# A nanobody against a Streptomyces RICIN domain-containing protein

The surface covered by this nanobody (VHH) was a patch of strands and adjoining loops on a RICIN domain-containing protein from Streptomyces. The patch mixed aliphatic, aromatic and charged side chains.

Target sequence (possibly one domain of the protein): MKKRQASLTVRTRIAALALGLGTLVTGLFPGSASASGASASQAGVAAAGTEFVSLGTLRCLDSNGRGDVYTLRCNYGDYQRWEGTASFNSPGLIRNVATGLCLQRPTTDRGPIIADRCRPNYGPQMWKLRTTGSPEAEIYSGSACLDSNAAGSVYALGCNGGNYQKWYRVYRPA

Starting nanobody: QVQLQESGGGLVQAGGSLRLSCAASGNISDDMTMGWYRQAPGKEREFVAAIRYDGSAHYADSVKGRFTISRDNAKNTVYLQMNSLKPEDTAVYYCASSDTEYWGQGTQVTVSS

Co-folded model of the target and the binder:
């Protein structure tokens, strides 16, 4: 992956000038821990989270600040990383790392998936995983599965066992 | 548009090996994921393997340990090394990419008993 990182990240240094002395002021020698230089590890680095990759399209579950949910080619960024309490053992939230919004099915039995303000224990935001093979899983809420198609749409649909409803998970550390 | 061209299929005896190739061309992104699916007559197309740009790979349980996917990013080509082939591996194998919704034309693999 080349486009996410890069080393093109900006870096800045802040030198404290009130030194009084310092024969050699270079290098911020004394453990001035250049806060900003250290922040280089923050700039451009995506936070930890799980990517969900459609077995039907090989694209990653993605979202944006408006709460649209869709798939795009995997770009290894925070908008394609998800976290939360959904598990194989209990229902829970699936929250986008970049936006803080939670995956939500429609209240009808079919329709587009969105991401919205997280509401713990709100049924349309409570998702559970079910293995269909290692490491792939169905992701479901109520009787509906998270589904996708070749055009990149993501929606709720009754669970059908097809590749568009199977997602493999890739955990990415920060 | 992205075009996918598969090659390398053929007839092989059970226990044998084949190596499939898929070259991608056109408006290709550097971070695309490529993979292989297969479809036997009368069955739905099933996932076989995928490899992401960083080299991480995922396999269907039915092929783990026997098939290896790899890629050459400079050539935008993905390979599927298929070892220990079984008659149930007989299918048309299709290449796929996250950069296109279209499949390649496929390459036939036939494994005889």
């Amino acid at each position: 992956m080349k486009k996410r990182q890069a080393s093109l990240t900006v870096r800045t240094r802040i030198a404290a000038l009130a030194l009084g002395l310092g024969t050699l002021v270079t290098g911020l020698f004394p453990g001035s821990a250049s806060a900003s230089g250290a922040s280089a590890s923050q700039a451009g680095v995506a936070a930890a989270g799980t990517e969900f990759v459609s077995l039907g399209t090989l694209r990653c579950l993605d979202s944006n600040g408006r709460g649209d949910v869709y798939t795009l080619r995997c770009n290894y960024g925070d908008y394609q990383r998800w976290e939360g309490t959904a598990s194989f053992n209990s229902p829970g939230l699936i929250r986008n790392v970049a936006t803080g919004l939670c995956l939500q099915r429609p209240t009808t039995d079919r329709g587009p998936i969105i991401a919205d303000r997280c509401r713990p224990n709100y049924g349309p935001q409570m998702w559970k995983l079910r293995t269909t093979g290692s490491p792939e899983a169905e992701i479901y809420s109520g009787s509906a599965c998270l589904d996708s198609n070749a055009a990149g749409s993501v929606y709720a649909l009754g669970c059908n066992g097809g590749n568009y409803q199977k997602w493999y998970r890739v955990y990415r550390p920060a | 548009q992205v075009q996918l061209q598969e090659s390398g299929g053929g007839l092989v005896q059970a226990g044998g090996s084949l190596r499939l190739s898929c070259a991608a061309s056109g408006n290709i992104s550097d971070d695309m994921t490529m993979g292989w699916y297969r479809q036997a007559p009368g069955k739905e197309r099933e996932f076989v393997a995928a490899i992401r740009y960083d080299g991480s790979a995922h396999y269907a349980d039915s092929v783990k340990g026997r098939f290896t996917i790899s890629r050459d990013n400079a050539k935008n080509t993905v390979y599927l090394q298929m070892n220990s082939l079984k008659p149930e591996d007989t299918a048309v194998y299709y290449c796929a990419s996250s950069d296109t919704e279209y499949w390649g034309q496929g390459t036939q693999v036939t494994v005889s008993s």

All structures and outcomes here were computed from predicted interfaces, and none was measured. Residues are numbered sequentially along each chain, without an antibody numbering scheme. Each trial placed substitutions in the binder and compared the result with the parent, the best design up to that point. The starting nanobody could not be placed reliably on the target.

## CDR2 and CDR3

Trial 1 combined R52M and H58E in CDR2, and the variant underperformed in silico. The pair removed a positive charge and added a negative one, but neither design had a dependable pose, so contacts could not explain the difference. The starting sequence remained the parent.

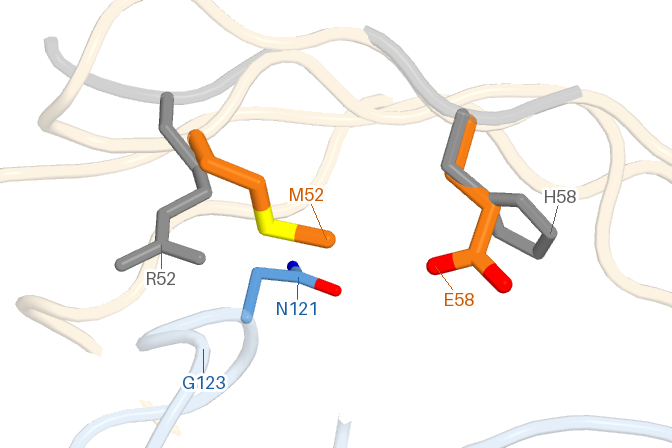
R52M and H58E near target N121 and G123, with the old binder laid onto the new pose, old side chains gray, new ones orange and target residues blue. Throughout, dashed lines are the polar contacts of just the one model drawn; the text goes by what most predictions agree on, which may be fewer bonds.

In trial 2, E101P in CDR3 made the nanobody more likely to bind, by the model. The binder now had a defined position, with P101 resting against target Q5. Proline removes a charge and restricts the backbone, which may have steadied CDR3. E101P was carried forward.

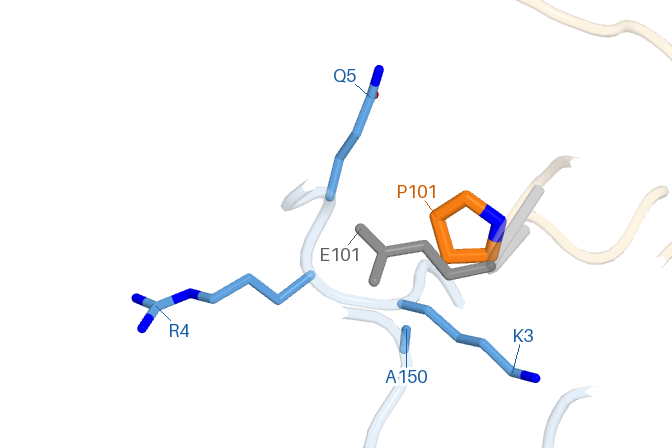
E101P with target K3, R4, Q5 and A150, the old binder laid onto the new pose.

## CDR1 and CDR3 around target L58

Trial 3 paired T33I in CDR1 with S98V in CDR3, and computed binding went down sharply. Both original residues had packed against target L58, and the backbone of S98 had hydrogen-bonded to target R59. The variant had no reliable pose. The larger, nonpolar side chains may have crowded the leucine, though neither could be blamed individually.

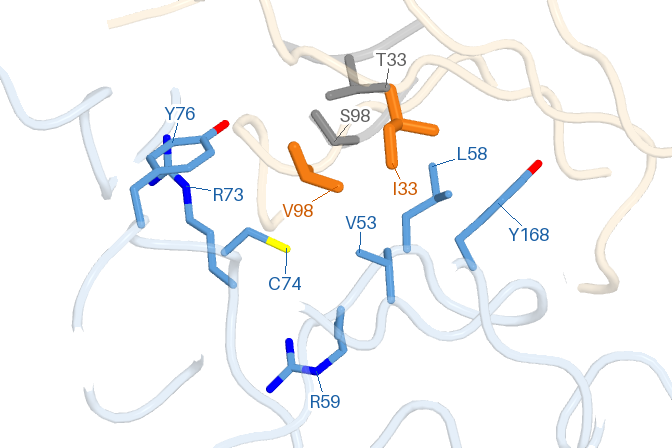
T33I and S98V with target residues including L58, R59 and R73.

With T33S in CDR1 and Y102E in CDR3, trial 4 left computed binding about level. The smaller S33 only grazed target L58, and E102 lost the tyrosine's faint contacts with target K2 and K3. Binder D54 gained a salt bridge to target R172, possibly offsetting those losses. The parent was retained.

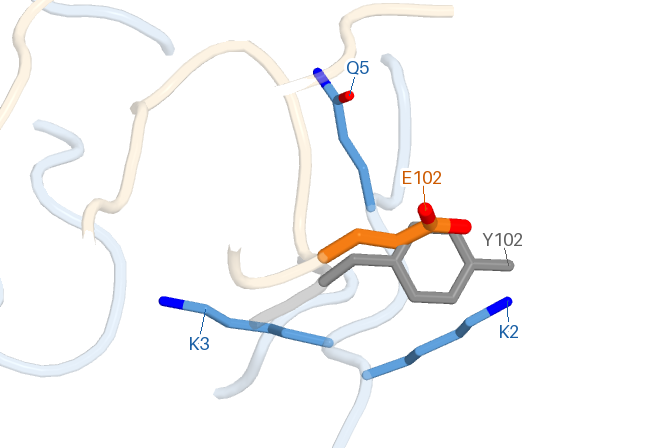
Y102E with target K2, K3 and Q5.

Trial 5 introduced G35R in CDR1, and the modelled interface deteriorated severely. Glycine had lightly touched target L58, whereas the arginine variant could not be positioned with confidence. There was probably too little room for a long side chain.

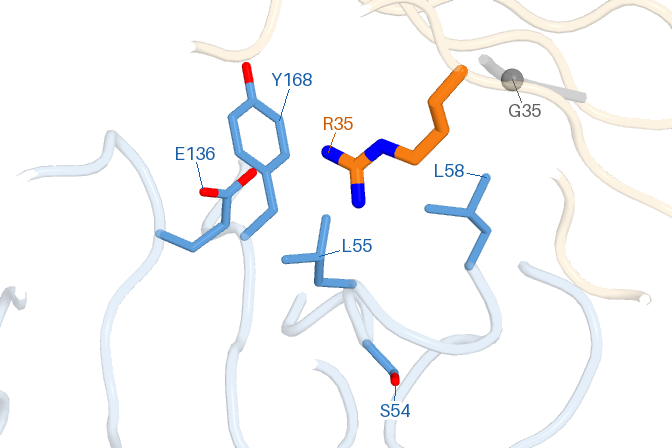
G35R with target residues including L55, L58 and E136.

The CDR1 pair D31T and T33H, in trial 6, was less likely to bind, by the model. Binder D31 had packed against target R73 and formed a salt bridge with it, while T33 had leaned on target L58. The variant's pose was uncertain. Either the lost negative charge or the bulkier histidine ring could have been responsible.

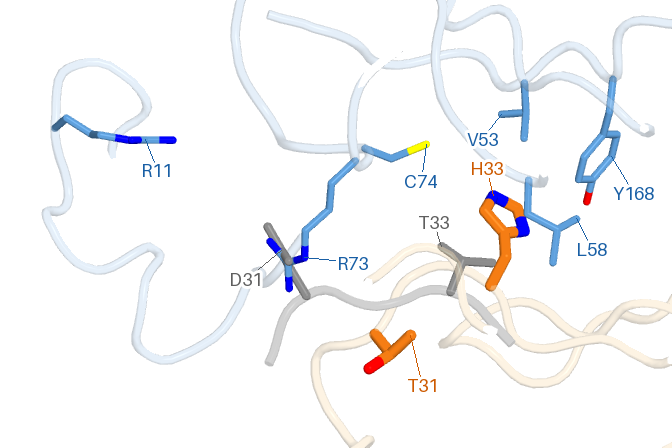
D31T and T33H with target residues including L58, R73 and C74.

Trial 7 tested A96Y at the base of CDR3, and it underperformed badly in silico. Alanine had just reached target L58, and with tyrosine no dependable pose remained. A large ring probably did not fit there.

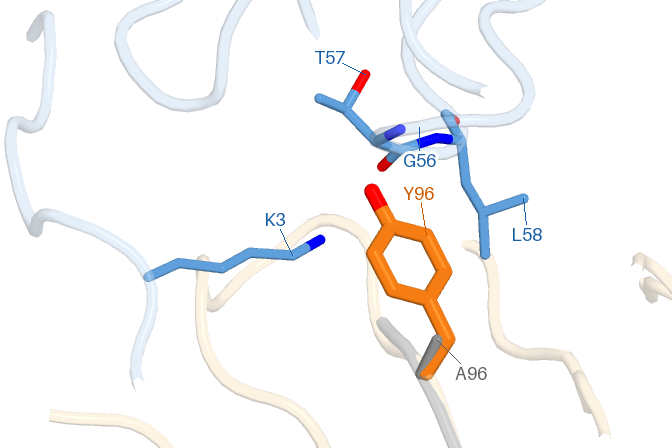
A96Y with target G56, T57 and L58, the variant laid onto the parent's pose.

## CDR2 and the target's strands

In trial 8, R52M was made alone in CDR2, and the modelled interface improved. Arginine had formed a salt bridge with target E51 and packed against target C74 and Y76, but it also lay near the like charge of target R172. Methionine packed against target V53, while binder Y53 gained a hydrogen bond to target E51 and packing with E51 and C74.

Relief of charge repulsion, together with a nonpolar contact, plausibly outweighed the lost salt bridge. R52M was kept. The result cast suspicion on H58E in trial 1, although that trial had a different parent and uncertain poses.

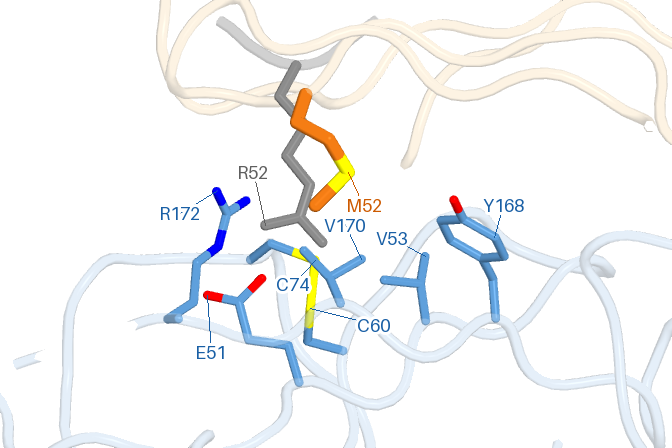
R52M with target residues including E51, V53 and R172.

Trial 9 brought S56I and H58M into CDR2, and computed binding went up substantially. Serine had made no stable contact, whereas I56 brushed target V170 and R172. Histidine had packed against and hydrogen-bonded to target Y168. M58 gave up that bond but packed against both Y168 and target V53.

Elsewhere, binder S29 gained contact with target R73, A50 with target L58 and M52 with target Y76. Binder Y37 lost its packing on target L55, R45 its backbone hydrogen bond to target N163, and M52 its contact with target V53. Better nonpolar coverage of the strands may have driven the gain, but the credit could not be divided. Both substitutions were carried forward.

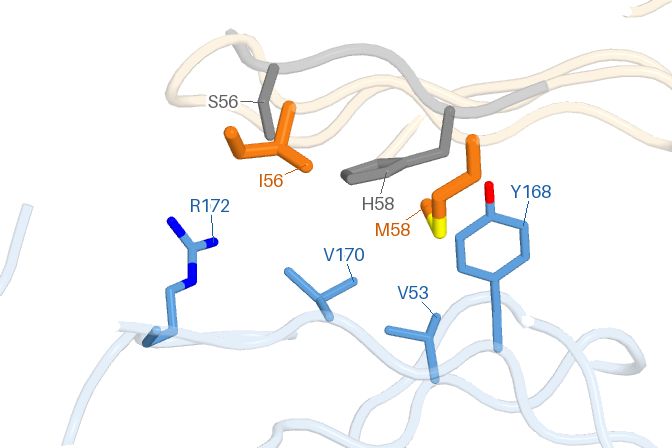
S56I and H58M with target V53, Y168, V170 and R172.

## Binder positions 33 to 35 and other CDR sites

G35L in CDR1, trial 10, made the binder far less likely to bind, by the model. The glycine's light contact with target L58 gave way to an unreliable pose. Charged arginine and nonpolar leucine had now fared alike here, pointing to size as the likely problem.

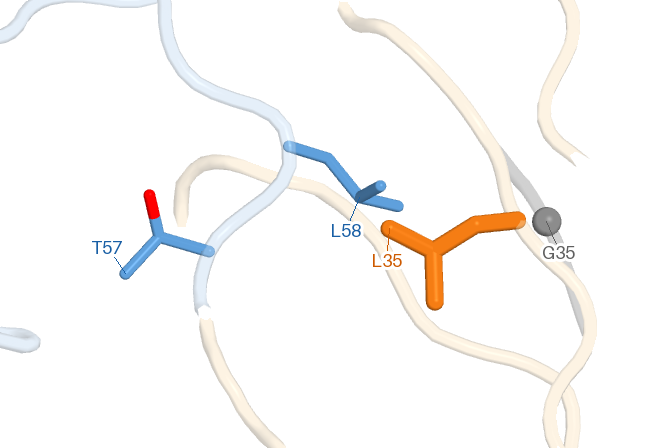
G35L with target T57 and L58, the variant laid onto the parent's pose.

Trial 11 combined T33L in CDR1 with Y59W in CDR2, and the modelled interface deteriorated greatly. L33 kept the contact with target L58 and reached target C74, while W59 preserved a backbone hydrogen bond to target Y168. However, binder S29 lost target R73, M52 lost target C74, and K64 lost its hydrogen bond to the backbone of target S134. The added bulk may have displaced these contacts.

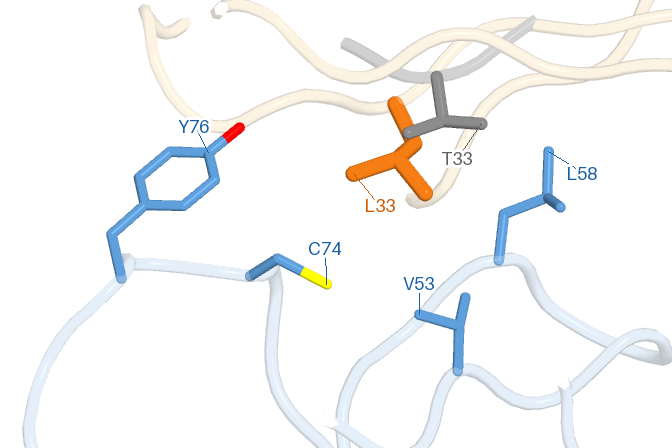
T33L with target V53, L58, C74 and Y76.

For M34I in CDR1 and S97V in CDR3, trial 12, computed binding went down. Position 34 grazed target L58 both before and after, while position 97 kept a faint contact with target T57 and lost one with L58. Such small shifts did not explain the decline.

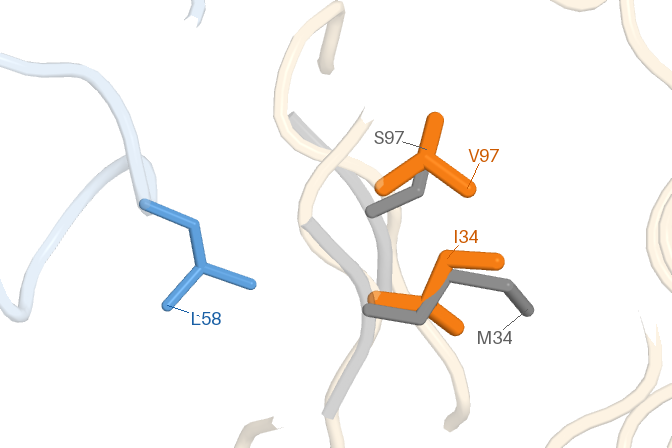
M34I and S97V with target L58.

Trial 13, T33M in CDR1 with D54F in CDR2, underperformed heavily in silico. M33 packed against target V53 as well as L58. F54 still lay against target Y76 but could not replace the aspartate's salt bridge to target R172, and binder M52 lost target C74. The missing salt bridge and bulk at position 33 were both plausible causes.

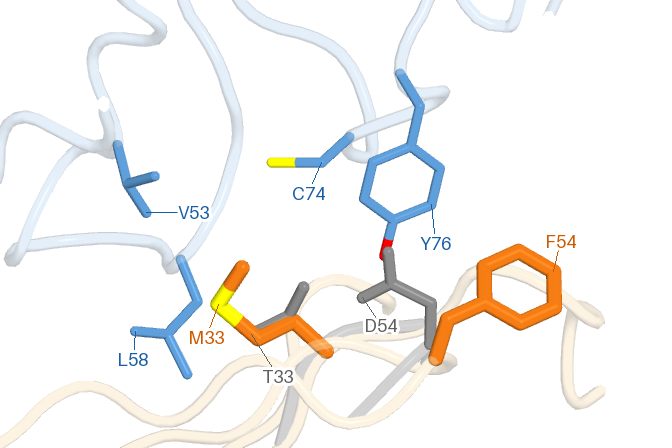
T33M and D54F with target V53, L58, C74 and Y76, the old binder laid onto the new pose.

## CDR2 and CDR1 at the sides of the patch

Trial 14 made the CDR2 substitution I56L, and the modelled interface was essentially unchanged in quality. Leucine packed against target V170, where isoleucine had only brushed V170 and R172. The site seemed to accept either shape, and I56 stayed.

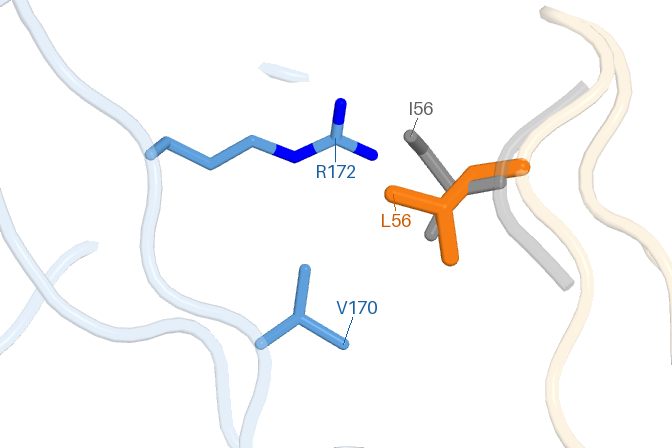
I56L with target V170 and R172.

In trial 15, S29I in CDR1 and M58Y in CDR2 together outperformed the parent in silico. I29 lost the serine's contact with target R73, which binder M32 picked up. Y58 kept the packing against target Y168 and exchanged target V53 for P135. Binder Y53 gained packing with target C74 and a hydrogen bond to the backbone of target N75, but lost its backbone bond to target Y76. Binder A50 lost target L58, and M52 lost target Y76.

An aromatic ring suits proline and tyrosine neighbours, so Y58 may have helped, although it was not tested alone. Both substitutions were kept.

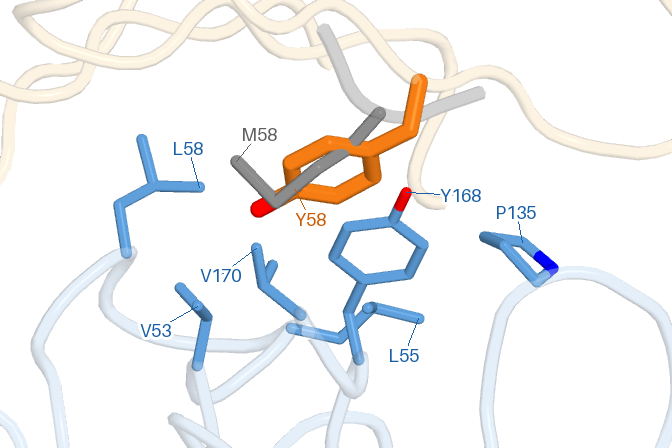
M58Y with target residues including V53, P135 and Y168.

Trial 16 put D31W and T33Y into CDR1, and computed binding went down steeply. In this parent, D31 had only skimmed target R73 and C74, while T33 packed against target L58. The variant had no trustworthy pose, perhaps because the two large rings could not be accommodated.

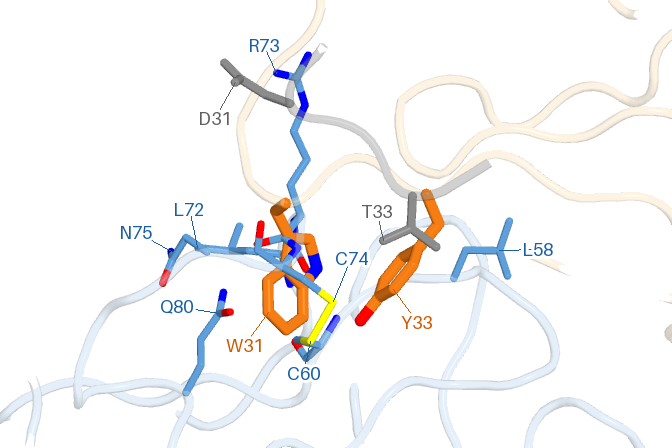
D31W and T33Y with target residues including L58, R73 and C74, the variant laid onto the parent's pose.

## The interface as a whole

The best design came from trial 15 and differed from the start by S29I, R52M, S56I, H58Y and E101P. It had a confidently predicted interface and was far more likely to bind, by the model.

Final nanobody: QVQLQESGGGLVQAGGSLRLSCAASGNIIDDMTMGWYRQAPGKEREFVAAIMYDGIAYYADSVKGRFTISRDNAKNTVYLQMNSLKPEDTAVYYCASSDTPYWGQGTQVTVSS

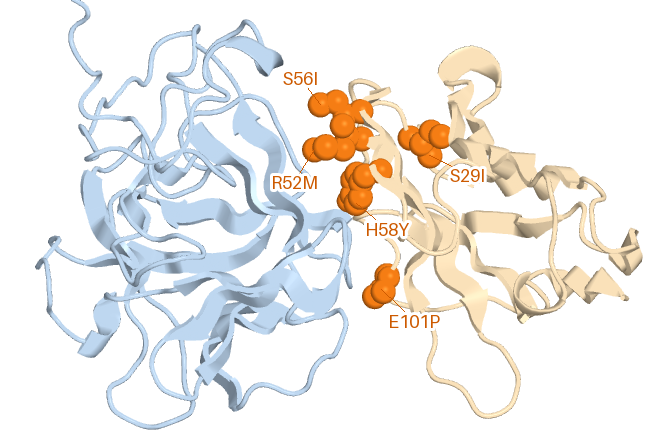
The final complex, with the target pale blue, the binder pale orange and side chains that differ from the start as orange spheres.

The predictions favored a close fit around target L58, supplied by binder T33, Y37 and S98, with binder F47 against target L55. In CDR2 they favored nonpolar or aromatic side chains: M52 against target V53, C74 and V170, Y53 along target C74 to Y76, and Y58 against target P135 and Y168. Isoleucine or leucine served at binder position 56, and proline was favored at 101.

Acidic binder residues met the target's arginines, D54 pairing with R172 and D99 with R73, against which binder M32 also packed. Hydrogen bonds ran from binder D61 to target S134, from binder Y37 to the backbone of target L55, and from the backbone of binder S98 to target R59.

The predictions argued against a positive charge at binder position 52, near target R172, and against bulk beside target L58, where G35 and A96 were best left small. Every variant with a larger residue at binder position 33 also fared worse, although each carried a second substitution.